Redesigning a minibinder against endoribonuclease YbeY

The target was endoribonuclease YbeY from Candidatus Jorgensenbacteria.

Target sequence: MGIQVITLNKKGERLKKIVLFIAEKSLVYLKKEEIYLEIYLADEFLMKEINQKFRHQDKRAKVLSFIEPKNFPHPETKNKVLGEIYLNSDYFSKTGQPKKELVFFLVHGLLHLLGYEHFKKRDRIKMERLNEKICQDVLYCH

Starting binder sequence: QSMLLNYIDIKVKPQIKYFLKKGTPLEEILEYINEALKLVKSEKDREELYKEFIEEIEKLLKQ

Folding the sequences together gives this model.
Amino acid sequence: MGIQVITLNKKGERLKKIVLFIAEKSLVYLKKEEIYLEIYLADEFLMKEINQKFRHQDKRAKVLSFIEPKNFPHPETKNKVLGEIYLNSDYFSKTGQPKKELVFFLVHGLLHLLGYEHFKKRDRIKMERLNEKICQDVLYCH
Amino acid sequence: QSMLLNYIDIKVKPQIKYFLKKGTPLEEILEYINEALKLVKSEKDREELYKEFIEEIEKLLKQ
Repeated sequence: MGIQVITLNKKGERLKKIVLFIAEKSLVYLKKEEIYLEIYLADEFLMKEINQKFRHQDKRAKVLSFIEPKNFPHPETKNKVLGEIYLNSDYFSKTGQPKKELVFFLVHGLLHLLGYEHFKKRDRIKMERLNEKICQDVLYCH
Repeated sequence: QSMLLNYIDIKVKPQIKYFLKKGTPLEEILEYINEALKLVKSEKDREELYKEFIEEIEKLLKQ
């Protein structure tokens, strides 16, 4: 299991441990242990830049995820690369921000990278139930 | 190609910052950039992105 949590600022450094824990437990729960995943803890400016370039939106993004192009270089791993998740460290590091919300959005981004969809009602219900089960496992099962 | 160019532009700059923070030798960072740019078919686009990434490295080293 290869999970690289990449911190781009001081606020991201504080979130590194909990983000790694959530991602590891989620992949173990999903039995997806032979993959490589990158998680960027990015500031508000980078999140807005990404959102503008890919979504043409000028609003706050909390989580963004991307499947990697074929043959993109990965000097740090030989495992199958799932892709990247970008988390808004300014948003998730605020005082009073519930850990439950971080778990929800990170698990949500992970499920999207694994190919779960929520456009059809049946798929959305299945994904939401799985998200809830993983969140409960992460939050309450140690 | 246009989505690939956006992906490369978004992905490589944070990775450069991470590599520099981690103490990765400059030669290895440049090799990473060149390998990523091999995915870009247009020589003009490759040259423009390369210049942009070199400027980013120079900016970060002055900090």

All structures and effects on binding described here came from a prediction model, not from experiment.

The first step was Y32W, in the binder's second helix, where Tyr32 rested against target Phe72 and Pro73. Predicted binding was essentially unchanged, and the starting design remained the parent. The larger ring reached target Pro75 and hydrogen-bonded to the backbone of Pro73, to no evident benefit.

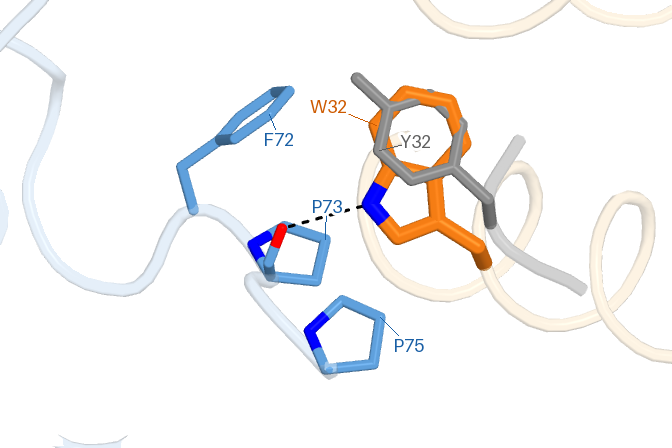
Y32W beside target Phe72, Pro73 and Pro75, with the old side chain gray, the new one orange and target residues blue. The close-ups each come from a single predicted structure, whose polar contacts are dashed; a bond that most other predictions lack is treated as absent in the text.

K21N replaced a first-helix lysine that made a hydrogen bond to target Thr7 and a salt bridge to Glu13. The modelled interaction held level, and the edit was not kept. Asparagine found no lasting partner, which suggests that the lysine's links had contributed little.

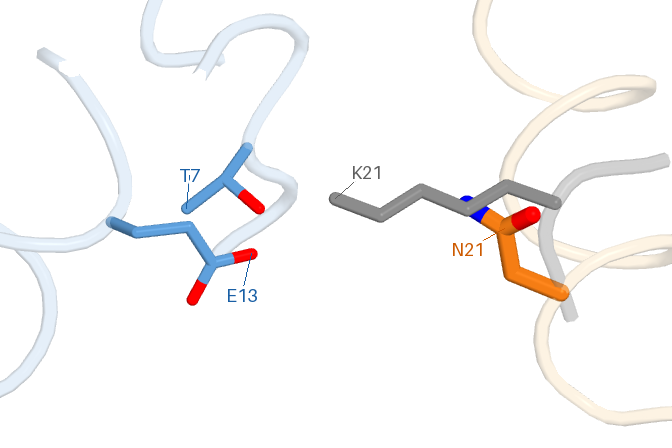
K21N with target Thr7 and Glu13.

Y18H altered a first-helix tyrosine that hydrogen-bonded to target Gln4 and lay against Ile6. The modelled interaction got stronger, and this design became the parent. Histidine preserved both contacts and also packed against Gln4, while binder Lys21 gained a hydrogen bond to the backbone of target Thr7. The smaller ring probably fitted this strand more snugly.

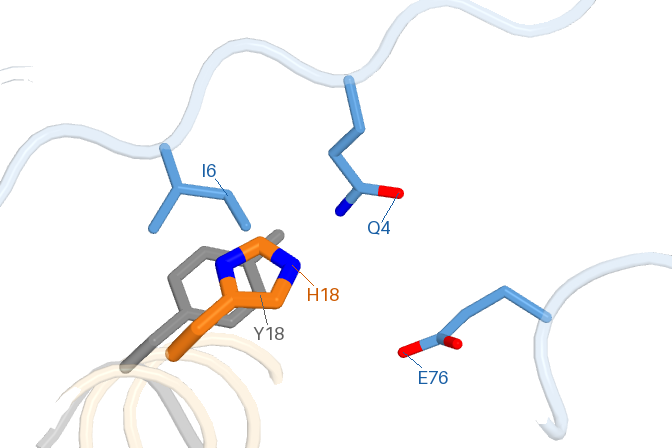
Y18H with target Gln4, Ile6 and Glu76.

Y7N+D9M+I10Y+F19N changed four first-helix residues. Tyr7 had lain against target Glu68, Pro69, Phe72 and Glu84, hydrogen-bonding to the last. Asp9 sat near target Glu49 and paired with Lys53, Ile10 touched both of those along with Ile50 and Phe54, and Phe19 met target Glu76. The edits were predicted to impair binding severely and were discarded. The model could no longer place the binder reliably. Losing the well-connected Tyr7 ring is a plausible cause, though it was not tested alone.

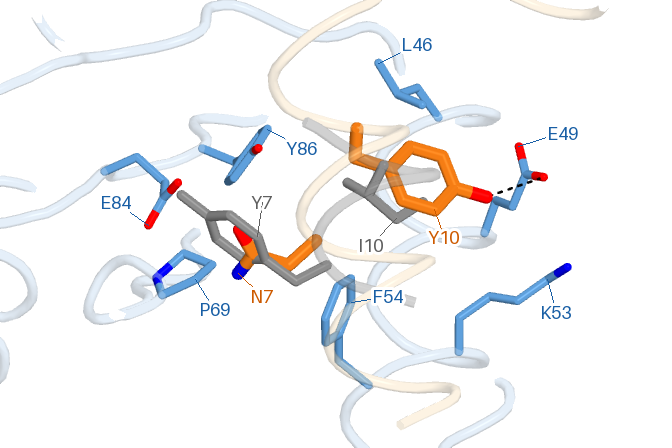
I10Y and Y7N among target Leu46, Lys53, Phe54, Pro69, Glu84 and Tyr86.

Y7K+I8Y+H18T+A36V again replaced Tyr7, along with Ile8, which grazed target Phe72, His18, which met target Gln4 and Ile6, and Ala36, which lay against target Phe72 and Pro73. The modelled interaction got much weaker, so the parent stood. No dependable binding arrangement emerged. This again fits a need for Tyr7, but crowding near target Phe72 or the loss of His18 could also explain it.

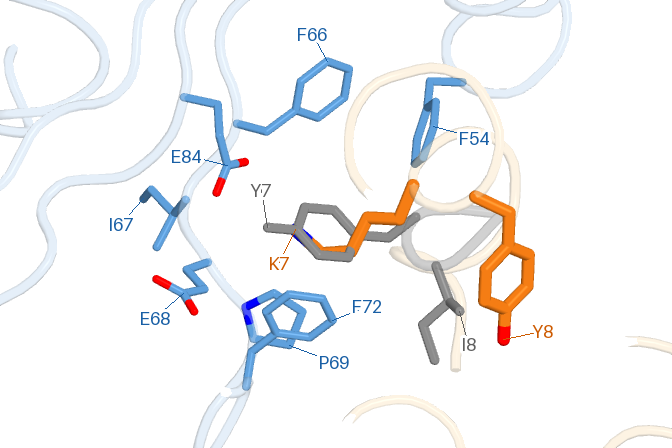
Y7K and I8Y, overlaid on the parent's pose, near target Phe54, Glu68, Pro69, Phe72 and Glu84.

Q15F replaced a first-helix glutamine that hydrogen-bonded to target Tyr40. This single edit was predicted to impair binding greatly and was dropped. The binder's placement became uncertain. A bulky nonpolar ring is probably ill suited to a spot bordered by the target's acidic Glu38 and Glu76.

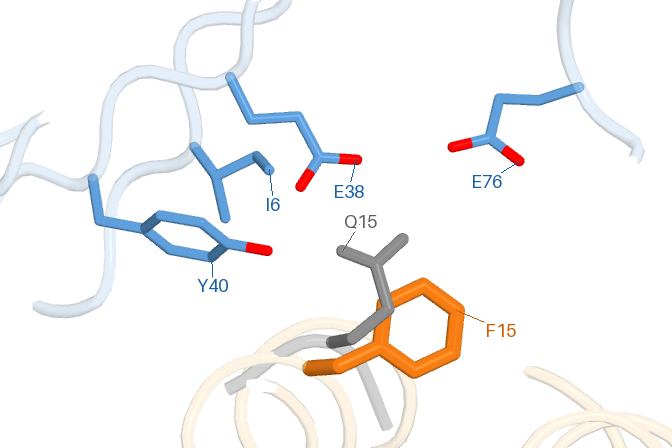
Q15F with target Ile6, Glu38, Tyr40 and Glu76.

I10Y was then tried alone, where the isoleucine touched target Glu49, Ile50, Lys53 and Phe54. The modelled interaction got weaker, and isoleucine stayed. Tyrosine retained those neighbours and added target Leu46 and a backbone-mediated hydrogen bond with Tyr86, while binder Asp9 lost its salt bridge to target Lys53. More contacts did not mean a better fit, perhaps because the hydroxyl was awkward to accommodate in a largely nonpolar patch.

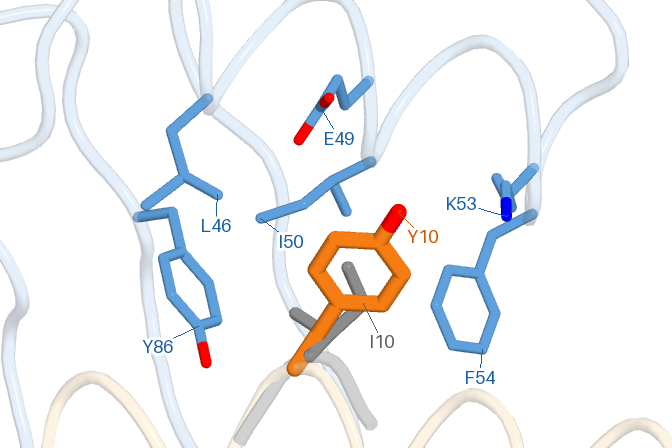
I10Y among target Leu46, Glu49, Ile50, Lys53, Phe54 and Tyr86.

L4F+N6D+Q15R+H18Y ranged along the first helix. Leu4 had touched target Pro69, and Asn6 target Phe54 and the backbone of Lys53, while Gln15 and His18 bonded to target Tyr40 and Gln4. Predicted binding was heavily impaired, and none of the edits was kept. The model settled on no trustworthy complex. Restoring Tyr18 undid an earlier gain, but the starting design had tolerated that residue, so the other edits probably played a part.

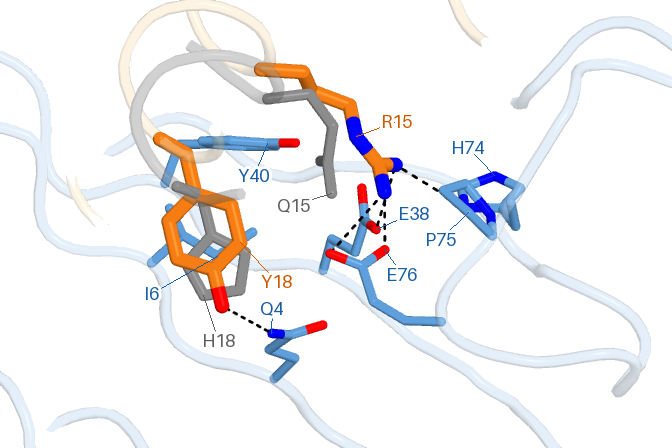
Q15R and H18Y near target Gln4, Ile6, Glu38, Tyr40 and Glu76.

P14L exchanged a proline within the first helix that sat against target Leu8 and Tyr40. It was predicted to improve binding and gave a new parent. Leucine kept both contacts and extended to target Leu46 and Tyr86, although binder Ile10 drew away from target Glu49 and Lys53. The leucine likely filled a hydrophobic hollow, and it may also have steadied the helix by restoring a backbone hydrogen bond donor.

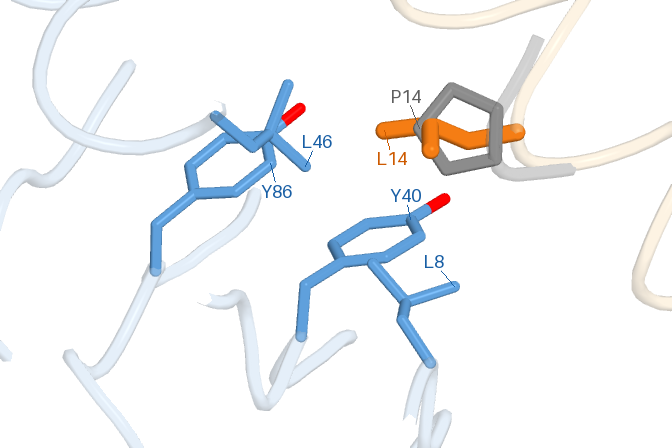
P14L with target Leu8, Tyr40, Leu46 and Tyr86.

In L4K+D9S+K21R+E35Q, the original residues met target Pro69, Lys53 (only faintly), the Thr7 backbone and Pro73, respectively. The modelled interaction got weaker, and the set was left behind. Arg21 and Gln35 maintained the old contacts, whereas Lys4 and Ser9 made no persistent ones. The lost nonpolar contact of Leu4 may have mattered, as may the added positive charge, but the effects cannot be separated.

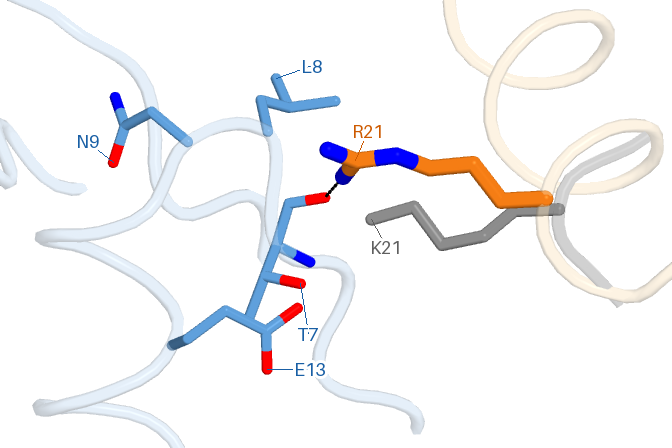
K21R with target Thr7, Leu8, Asn9 and Glu13.

V12E changed a first-helix valine that only brushed target Phe72. A large impairment of binding was predicted, and valine was retained. Glutamate brushed the same ring, but binder Lys11 and Lys22 lost salt bridges to target Glu68 and Glu76, and binder Tyr32 lost contact with Phe72. A charge in this nonpolar spot may have disturbed how both helices sat against the target's loop.

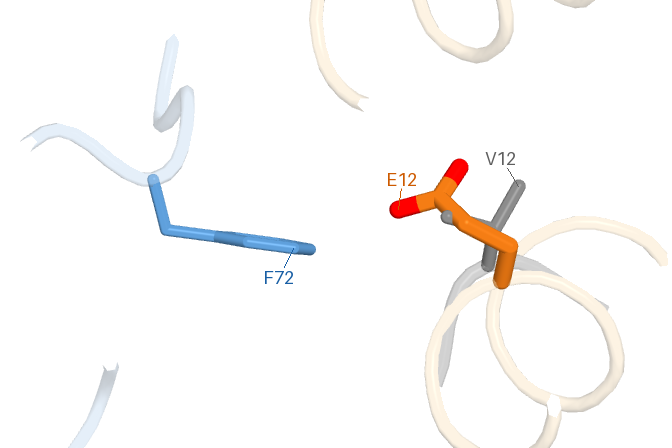
V12E beside target Phe72.

M3E, near the binder's amino terminus, replaced a methionine lying on target Phe54. The modelled interaction was about as strong as before, and the parent stayed. Glutamate scarcely reached the ring, so this peripheral contact seemed dispensable.

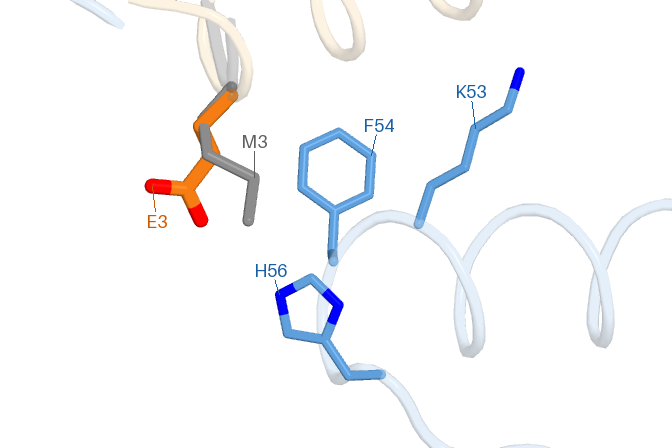
M3E with target Lys53, Phe54 and His56.

The next step was I10F+Q15K+P25S+Y32F. In the parent, Ile10 touched target Ile50 and Phe54, Gln15 bonded to target Tyr40, Pro25 lay in the binder's loop without a regular partner, and Tyr32 covered target Phe72, Pro73 and Pro75. The modelled interaction got much stronger, and all four edits passed into the new parent. Phe10 added target Leu46 and Tyr86 to its neighbours, and Lys15 formed salt bridges with target Glu38 and Glu76. Phe32 kept the tyrosine's contacts, and Ser25 stayed clear of the target. Nearby, binder Phe19 gained target Pro75, while binder Leu14, Lys22 and Ala36 each lost a contact. A ring without a hydroxyl in the nonpolar patch and a positive charge between two acids are attractive explanations, but no edit was isolated.

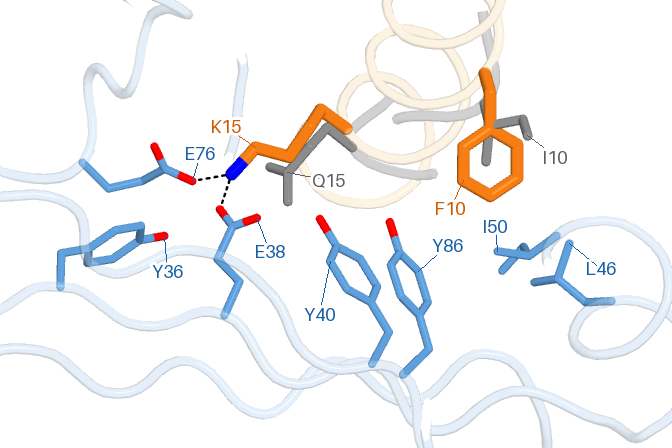
I10F and Q15K with target Glu38, Tyr40, Leu46, Ile50, Glu76 and Tyr86.

K22R altered a lysine by now only in marginal contact with target Gln4 and Glu76. It made no appreciable difference to predicted binding and was not adopted. Arginine hydrogen-bonded to Gln4, while binder Tyr7 lost contact with target Phe54. A polar link at the exposed rim was probably worth little.

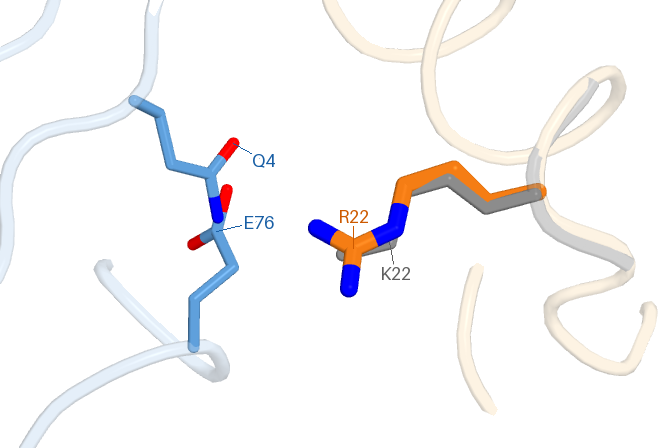
K22R with target Gln4 and Glu76.

K15E+F19E+E35V+L39V involved both helices. Lys15 had bridged target Glu38 and Glu76, Phe19 lay on target Pro75 and Glu76, Glu35 on target Pro73, and Leu39 on target Asn71 and Phe72. The modelled interaction became far weaker, leaving the parent in place. Glu15 bonded to target Tyr40 but faced the like charge of Glu38, and Glu19 had no stable partner. Val35 still met Pro73, but binder positions 12, 32 and 39 lost Phe72, even as Ile8 and Ala36 gained it. Repulsion and rearranged packing on the loop may both have contributed.

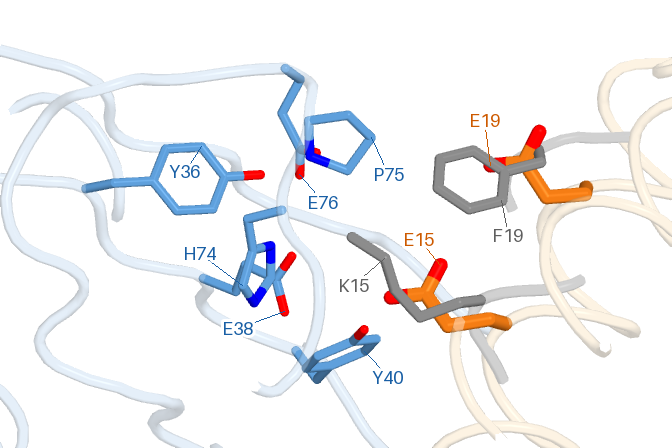
K15E and F19E near target Glu38, Tyr40, Pro75 and Glu76.

N6E replaced an asparagine resting on target Phe54. Binding was predicted to stay much the same, and the edit was not carried forward. Glutamate made the same contact, suggesting that an acid was tolerated at this edge.

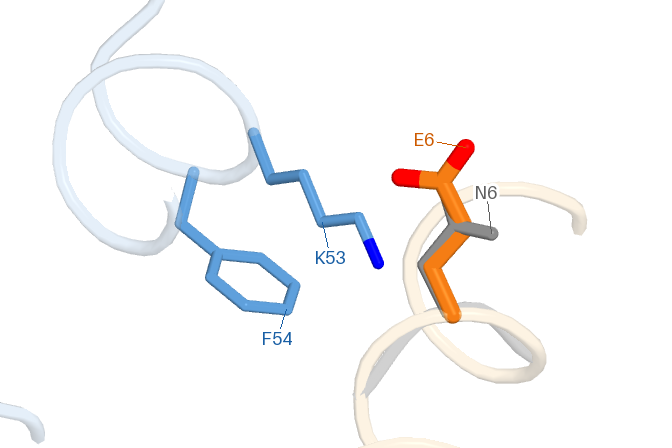
N6E with target Lys53 and Phe54.

T24K changed a threonine in the binder's loop that had no consistent contact with the target. The modelled interaction was little affected, and the parent was kept. Lysine also stayed out of reach, which likely explains the indifference.

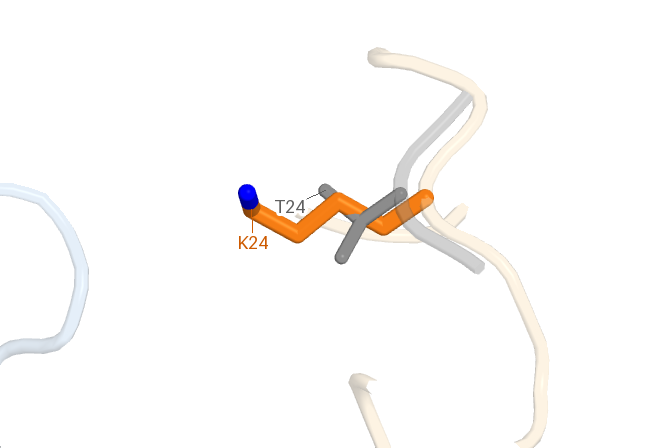
T24K, with no target residue near enough to be drawn.

The best design overall carried I10F+P14L+Q15K+Y18H+P25S+Y32F. Its interface was modelled with confidence, and it was predicted to bind far better than the starting design.

Final binder sequence: QSMLLNYIDFKVKLKIKHFLKKGTSLEEILEFINEALKLVKSEKDREELYKEFIEEIEKLLKQ

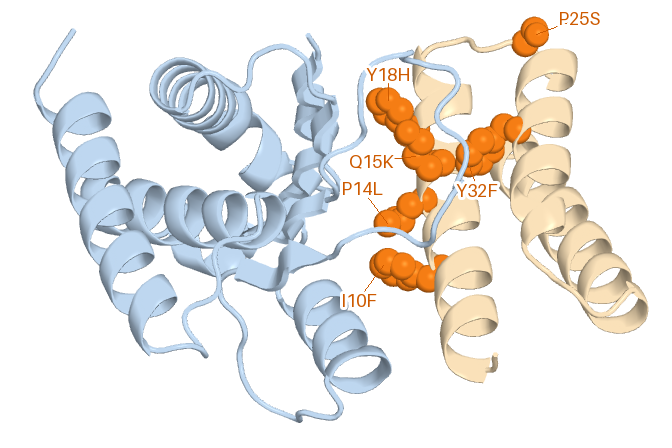
The final complex, with the target pale blue, the binder pale orange and side chains that differ from the start as orange spheres.

Taken together, the predictions favored a first helix that offered nonpolar side chains to the target's Leu8, Tyr40, Leu46, Ile50, Phe54 and Tyr86: leucine at binder position 14 and, on the evidence of a combined step, phenylalanine at 10. They favored histidine at 18 against target Gln4 and Ile6. The target's acidic Glu38, Glu68, Glu76 and Glu84 were met by binder Lys11, which was never varied, and Lys15, while binder Tyr7 bonded to Glu84 and was replaced only in combinations that fared badly. The target loop from Asn71 to Pro75 was covered by binder Val12, Phe19, Leu39 and an aromatic ring at 32, where tryptophan added nothing.

The predictions disfavored tyrosine at binder position 10, glutamate at 12, phenylalanine at 15 and, less certainly, acids at 15 and 19. Single edits at the binder's peripheral positions 3, 6, 21, 22 and 24 left predicted binding about where it was.